The binder, an antibody Fv, covers a helical surface of an ESAT-6-like protein from Actinomycetes, where charged and polar side chains lie alongside two adjacent histidines and a small hydrophobic patch.

Target: MAGMIGLDVEQVNALGDKLNHGAQEIKELVQKLNAALNGVQWKGTDGDKFRDEWHHQHVTQLNKVADALQHAGQTAKKNAQNQQQTSSAL

Starting design: VH: QVQLVQSGAEVKKPGASVKVSCKASGYTFTAHSINWVRQAPGQGLEWMGWINPNNGGTDYAQKVQGRVTMTADTSTSTAYMDLRSLRSDDTAVYYCARGRYRSNSIVYDVWGQGTTVTVSS VL: DIVMTQTPLSLSVTPGQPASISCKSSQSLVNILGITLLYWYLQKPGQPPQLLIYEVSNRFSGVPDRFSGSGSGTDFTLKISRVEAEDVGIYYCMQSYQEPVTFGQGTKVEIK

Numbering is sequential along each chain and follows no antibody convention. All structures and binding outcomes here are computed, and none has been measured. Each candidate is made from and compared with the baseline, the best design so far, and its mutations carry forward only if it comes out ahead.

How does heavy-chain W50S, in CDR-H2, affect predicted binding?

Result: Computed binding goes down. Trp50 rests against the target's His56 and Gln57, whereas the serine candidate cannot be placed reliably on the target. Serine is probably too small to replace the broad packing surface of the indole ring.

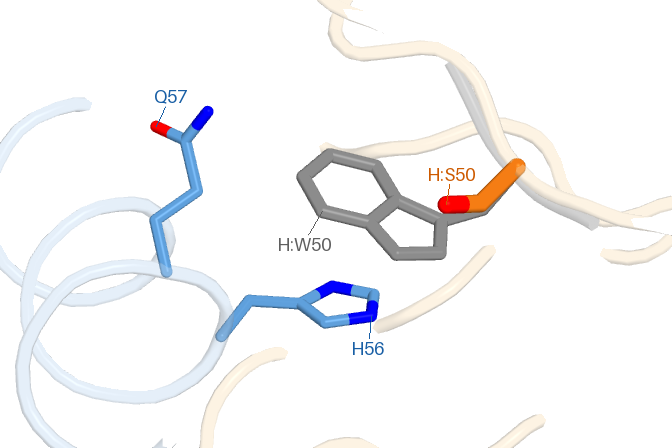
Heavy-chain W50S is overlaid on the baseline pose near target His56 and Gln57, with the old side chain gray, the new one orange and target residues blue. Each close-up shows one of several predicted models, with close polar atoms joined by dashes; some don't hold up in repeat predictions, and the text doesn't count them.

What follows from light-chain N31L + I32Q, in CDR-L1?

Result: This candidate is a poorer predicted binder. Light-chain Asn31 only grazes the target, but Ile32 nestles among the target's Ile26, Lys27, Val30 and Asn63, with backbone hydrogen bonds to Gln31 and Asn63. No dependable pose emerges after the change. Polar glutamine may suit this largely hydrophobic patch poorly, though either mutation could be responsible.

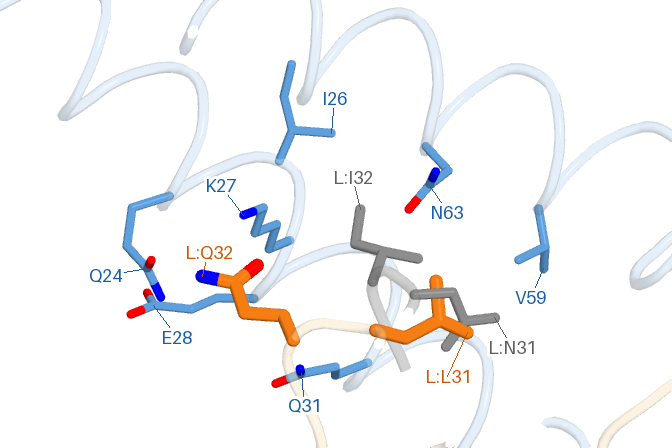
Light-chain N31L + I32Q is overlaid on the baseline pose near target Ile26, Lys27, Gln31, Val59 and Asn63.

How does heavy-chain G57V + light-chain G34D fare?

Result: It comes out ahead in the prediction and becomes the baseline. In CDR-H2, Val57 packs against target Gln57, which glycine only brushes. In CDR-L1, Gly34 has no consistent partner, while Asp34 forms a salt bridge with target Lys27 and a hydrogen bond to Gln31. Added packing and complementary charge could both help, and their contributions cannot be separated.

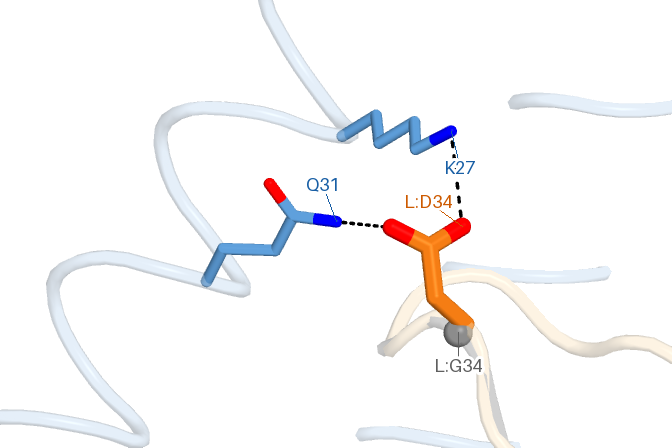
Light-chain G34D is shown with target Lys27 and Gln31.

What is the effect of light-chain D34M + Y97G?

Result: The pair gives a predicted loss. Met34 gives up the aspartate's salt bridge and hydrogen bond, and merely skims target Gln31. In CDR-L3, Tyr97 hydrogen-bonds to target Asn63 and Asp67, whereas Gly97 hardly reaches Asn63. A salt bridge appears between light-chain Glu99 and target Lys64, but apparently does not make up the difference.

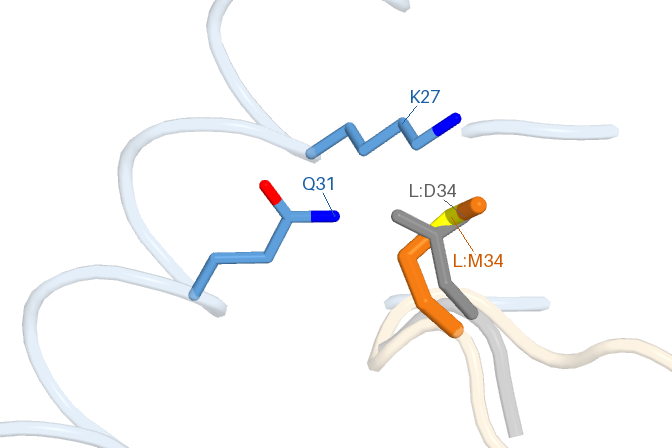
Light-chain D34M is shown with target Lys27 and Gln31.

Where does light-chain L33Y, in CDR-L1, stand against the baseline?

Result: It comes out behind in the prediction. Leu33 fits among the target's Val30, Gln31, Asn34 and Val59, and with tyrosine the binding arrangement is uncertain. A site flanked by valines may accommodate leucine more readily than a longer, rigid ring with a polar tip.

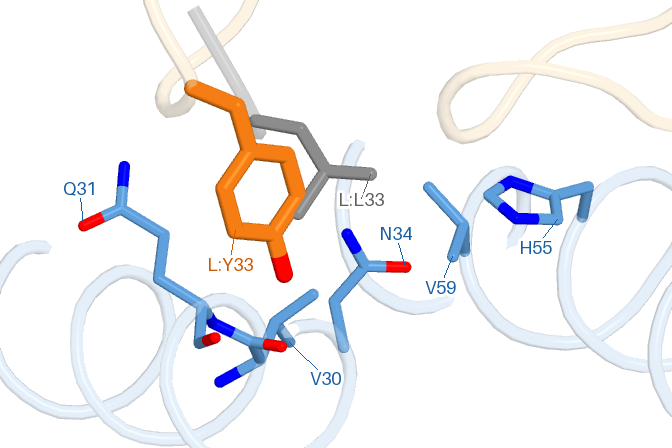
Light-chain L33Y is overlaid on the baseline pose near target Val30, Gln31, Asn34 and Val59.

What happens with heavy-chain Y101G + light-chain D34F?

Result: The candidate is expected to be a weaker binder. In the baseline, Tyr101 of CDR-H3 lies against target Arg51 and His55 and hydrogen-bonds to the histidine, while light-chain Asp34 pairs with target Lys27. The new contacts cannot be established, but glycine has no ring to pack and phenylalanine has no charge, so both mutations may contribute.

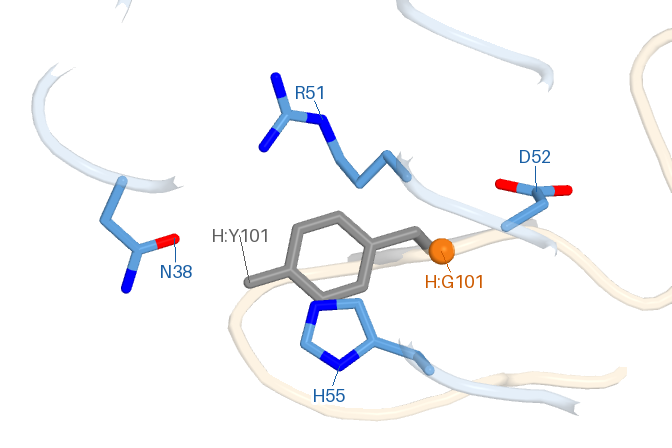
Heavy-chain Y101G is shown with target Asn38, Arg51, Asp52 and His55.

How does the prediction respond to heavy-chain I106F, in CDR-H3?

Result: Computed binding goes down. Ile106 sits against the target's Asp52, His55 and His56, and the phenylalanine candidate has no trustworthy pose. Aromatic rings can stack with histidines, but here there may be too little room.

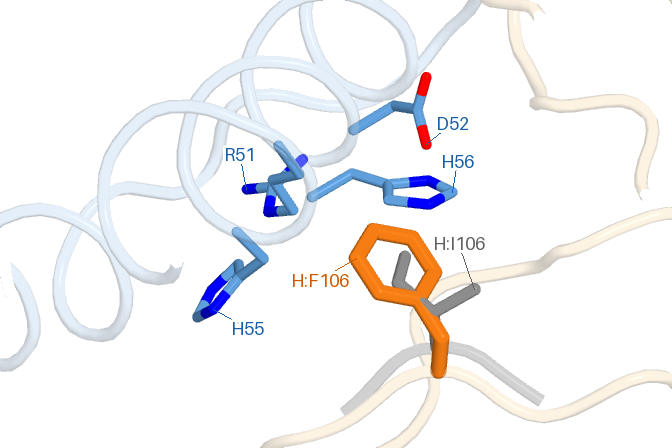
Heavy-chain I106F is shown with target Arg51, Asp52, His55 and His56.

What does heavy-chain N54Q, in CDR-H2, do?

Result: Predicted binding is about the same, so the baseline stays. Asn54 hydrogen-bonds to target Lys49 and Glu53 and packs against the lysine, while the longer glutamine makes no lasting contact. The pose shifts, and hydrogen bonds also disappear from heavy-chain Asn52 to target Glu53, heavy-chain Tyr101 to target His55, and light-chain Tyr97 to target Asn63. These losses do not explain the level outcome.

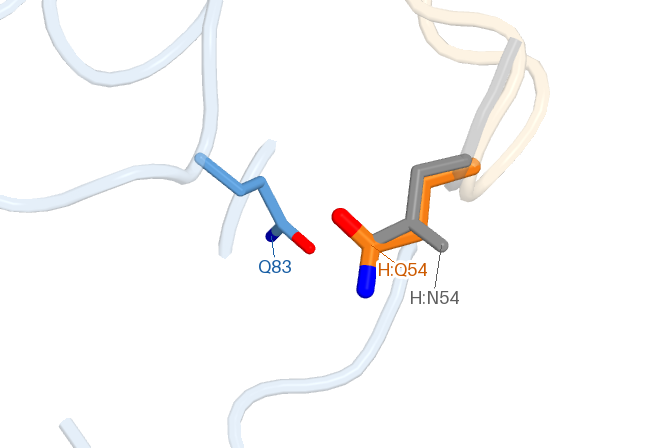
Heavy-chain N54Q is shown with target Gln83, with the baseline binder overlaid on the candidate's pose.

How does heavy-chain I106D + light-chain I32P compare?

Result: The predicted loss is large. Both isoleucines pack against the target in the baseline, and without them no convincing complex emerges. Aspartate may be repelled by target Asp52, while proline lacks a backbone NH and could disturb the hydrogen bonding of CDR-L1. Neither explanation is tested alone.

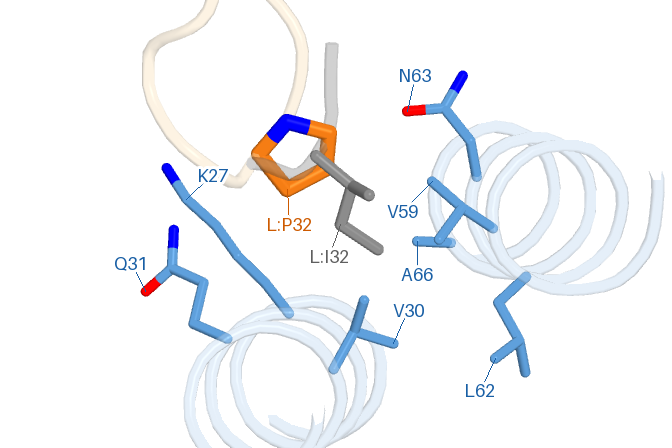
Light-chain I32P is overlaid on the baseline pose near target Lys27, Val30, Gln31 and Asn63.

What is expected of light-chain N31Y?

Result: It is a far poorer predicted binder. Asn31 makes only glancing contact with target Val59 and Asn63, so lost contacts do not account for the outcome. The tyrosine candidate's placement is unresolved, but its ring might crowd the interface or distort the loop carrying light-chain Ile32 and Leu33.

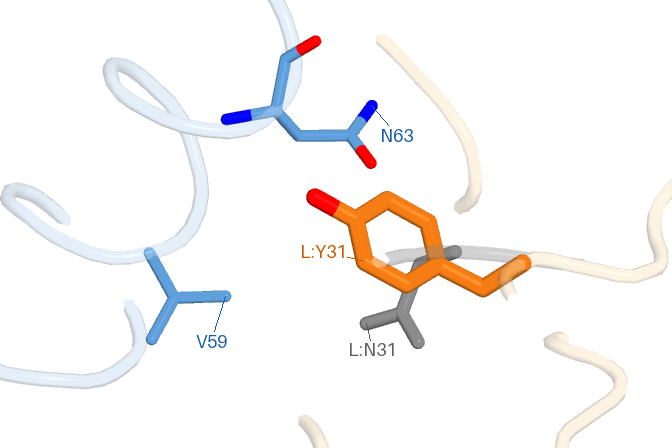
Light-chain N31Y is overlaid on the baseline pose near target Val59 and Asn63.

How does heavy-chain N54I fare?

Result: Computed binding goes down sharply. Isoleucine's side chain cannot reproduce the hydrogen bonds to target Lys49 and Glu53, and no reliable pose is found. Yet glutamine loses those bonds without a predicted penalty. The likelier problem is a branched, nonpolar side chain that suits the loop or its charged surroundings badly.

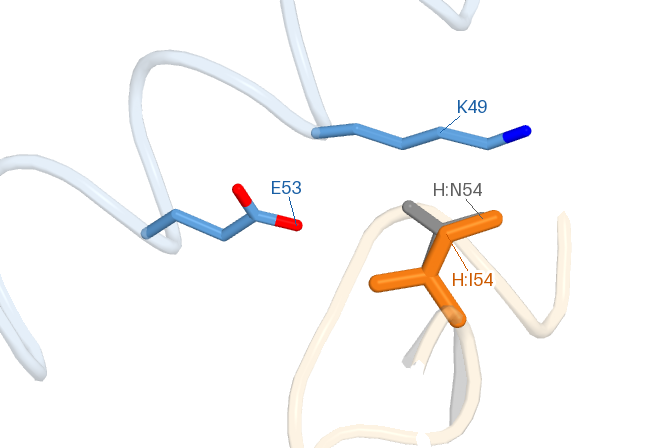
Heavy-chain N54I is overlaid on the baseline pose near target Lys49 and Glu53.

What follows from light-chain Y97R?

Result: There is a predicted gain, and Arg97 joins the baseline. Tyrosine's hydrogen bonds to target Asn63 and Asp67 give way to a salt bridge with Asp67. Pairing opposite charges seems to outweigh both those bonds and another lost between heavy-chain Tyr101 and target His55.

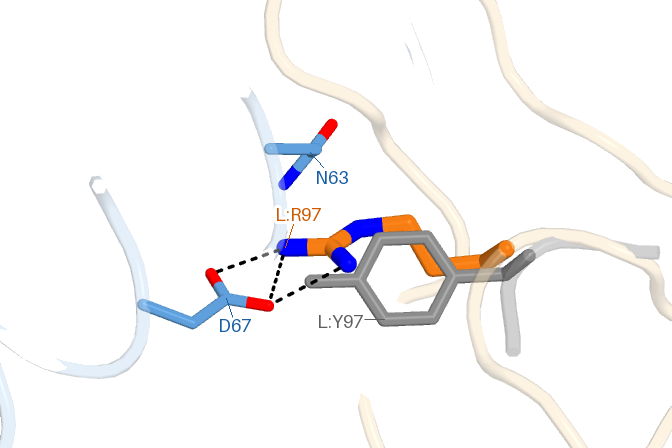
Light-chain Y97R is shown with target Asn63 and Asp67.

What happens with heavy-chain G99S, in CDR-H3?

Result: Computed binding goes up, making this candidate the baseline. Gly99 scarcely meets target Asp52, whereas serine packs against target His56 and hydrogen-bonds to it, plausibly filling a small polar gap.

Heavy-chain CDR-H1 contacts also change and may contribute. Thr28 gains a hydrogen bond to target Thr45, and Ser33 trades its bond to target His56 for backbone and side-chain bonds to Asp52. Heavy-chain Thr30 and His32 lose their respective hydrogen bonds to target Lys49 and Asp52.

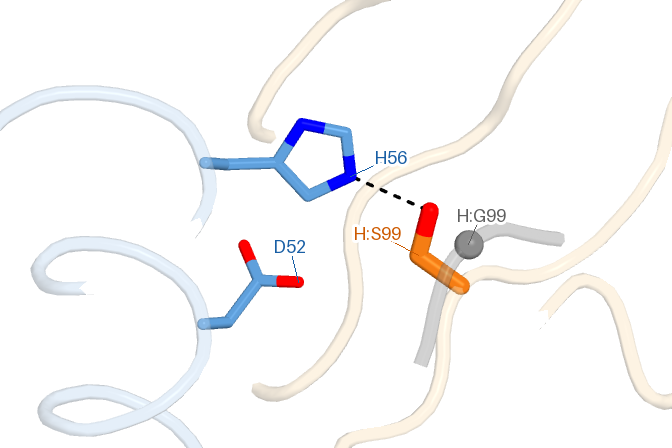
Heavy-chain G99S is shown with target Asp52 and His56.

Where does heavy-chain T30Y + Y101L stand?

Result: It comes out far behind in the prediction. Thr30 lightly touches target Lys49, and Tyr101 lies along target Arg51 and His55. The candidate's own contacts are uncertain. Losing the flat ring at position 101 may matter, as may adding bulk at position 30.

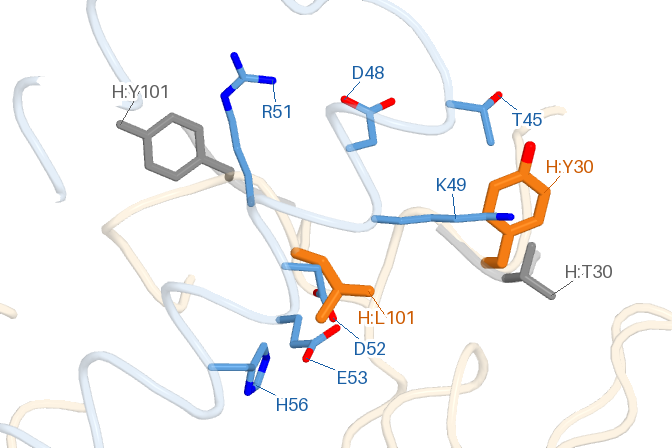
Heavy-chain T30Y + Y101L is overlaid on the baseline pose near target Lys49, Arg51 and Asp52.

What is the effect of heavy-chain R102Y + I106L?

Result: Computed binding is essentially unchanged, and neither mutation is kept. Neither arginine nor tyrosine at position 102 engages the target consistently. Leu106 packs against target His55 and His56 as isoleucine does, suggesting that a similarly sized aliphatic side chain serves there.

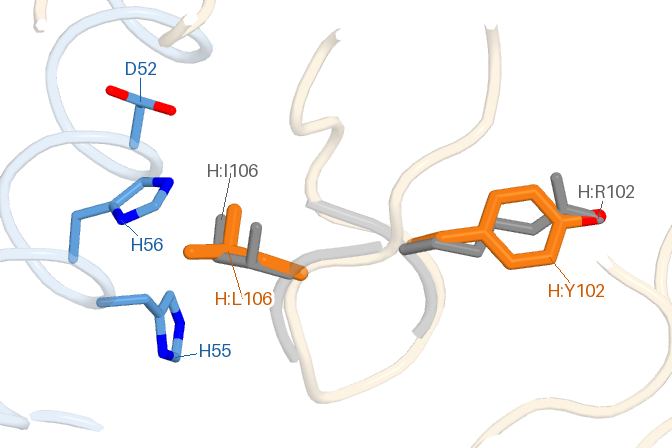
Heavy-chain R102Y + I106L is shown with target Asp52, His55 and His56.

The best design overall carries heavy-chain G57V + G99S and light-chain G34D + Y97R. It is expected to be a far stronger binder than the start, although its modelled interface is only moderately certain.

Final design: VH: QVQLVQSGAEVKKPGASVKVSCKASGYTFTAHSINWVRQAPGQGLEWMGWINPNNGVTDYAQKVQGRVTMTADTSTSTAYMDLRSLRSDDTAVYYCARSRYRSNSIVYDVWGQGTTVTVSS VL: DIVMTQTPLSLSVTPGQPASISCKSSQSLVNILDITLLYWYLQKPGQPPQLLIYEVSNRFSGVPDRFSGSGSGTDFTLKISRVEAEDVGIYYCMQSRQEPVTFGQGTKVEIK

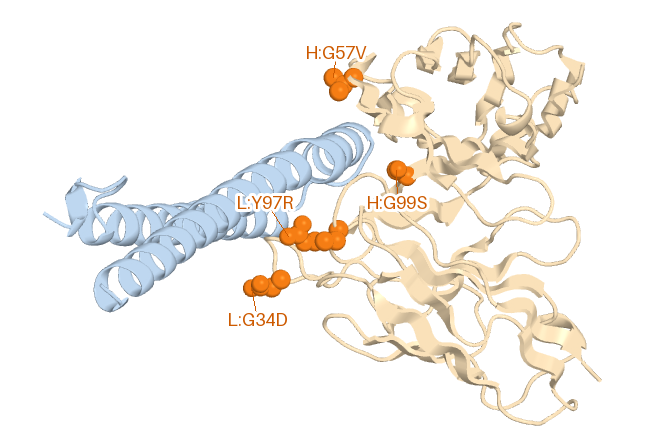
The final complex is shown with the target pale blue, the binder pale orange and the side chains that differ from the start as orange spheres.

On the light chain, the predictions favor aliphatic Ile32 and Leu33 against the patch around target Val30, together with complementary charges: Asp34 for target Lys27 and Arg97 for target Asp67. On the heavy chain, they favor surrounding target His55 and His56 with aromatic Trp50, small polar Ser99 and isoleucine or leucine at 106. Heavy-chain Tyr101 and Val57 add packing, though these, like light-chain positions 32 and 34, are varied only alongside other mutations.

The predictions argue against shrinking heavy-chain Trp50 to serine, replacing the polar amide at heavy-chain 54 with isoleucine, and introducing bulky aromatic rings at heavy-chain 106 or light-chain 31 and 33.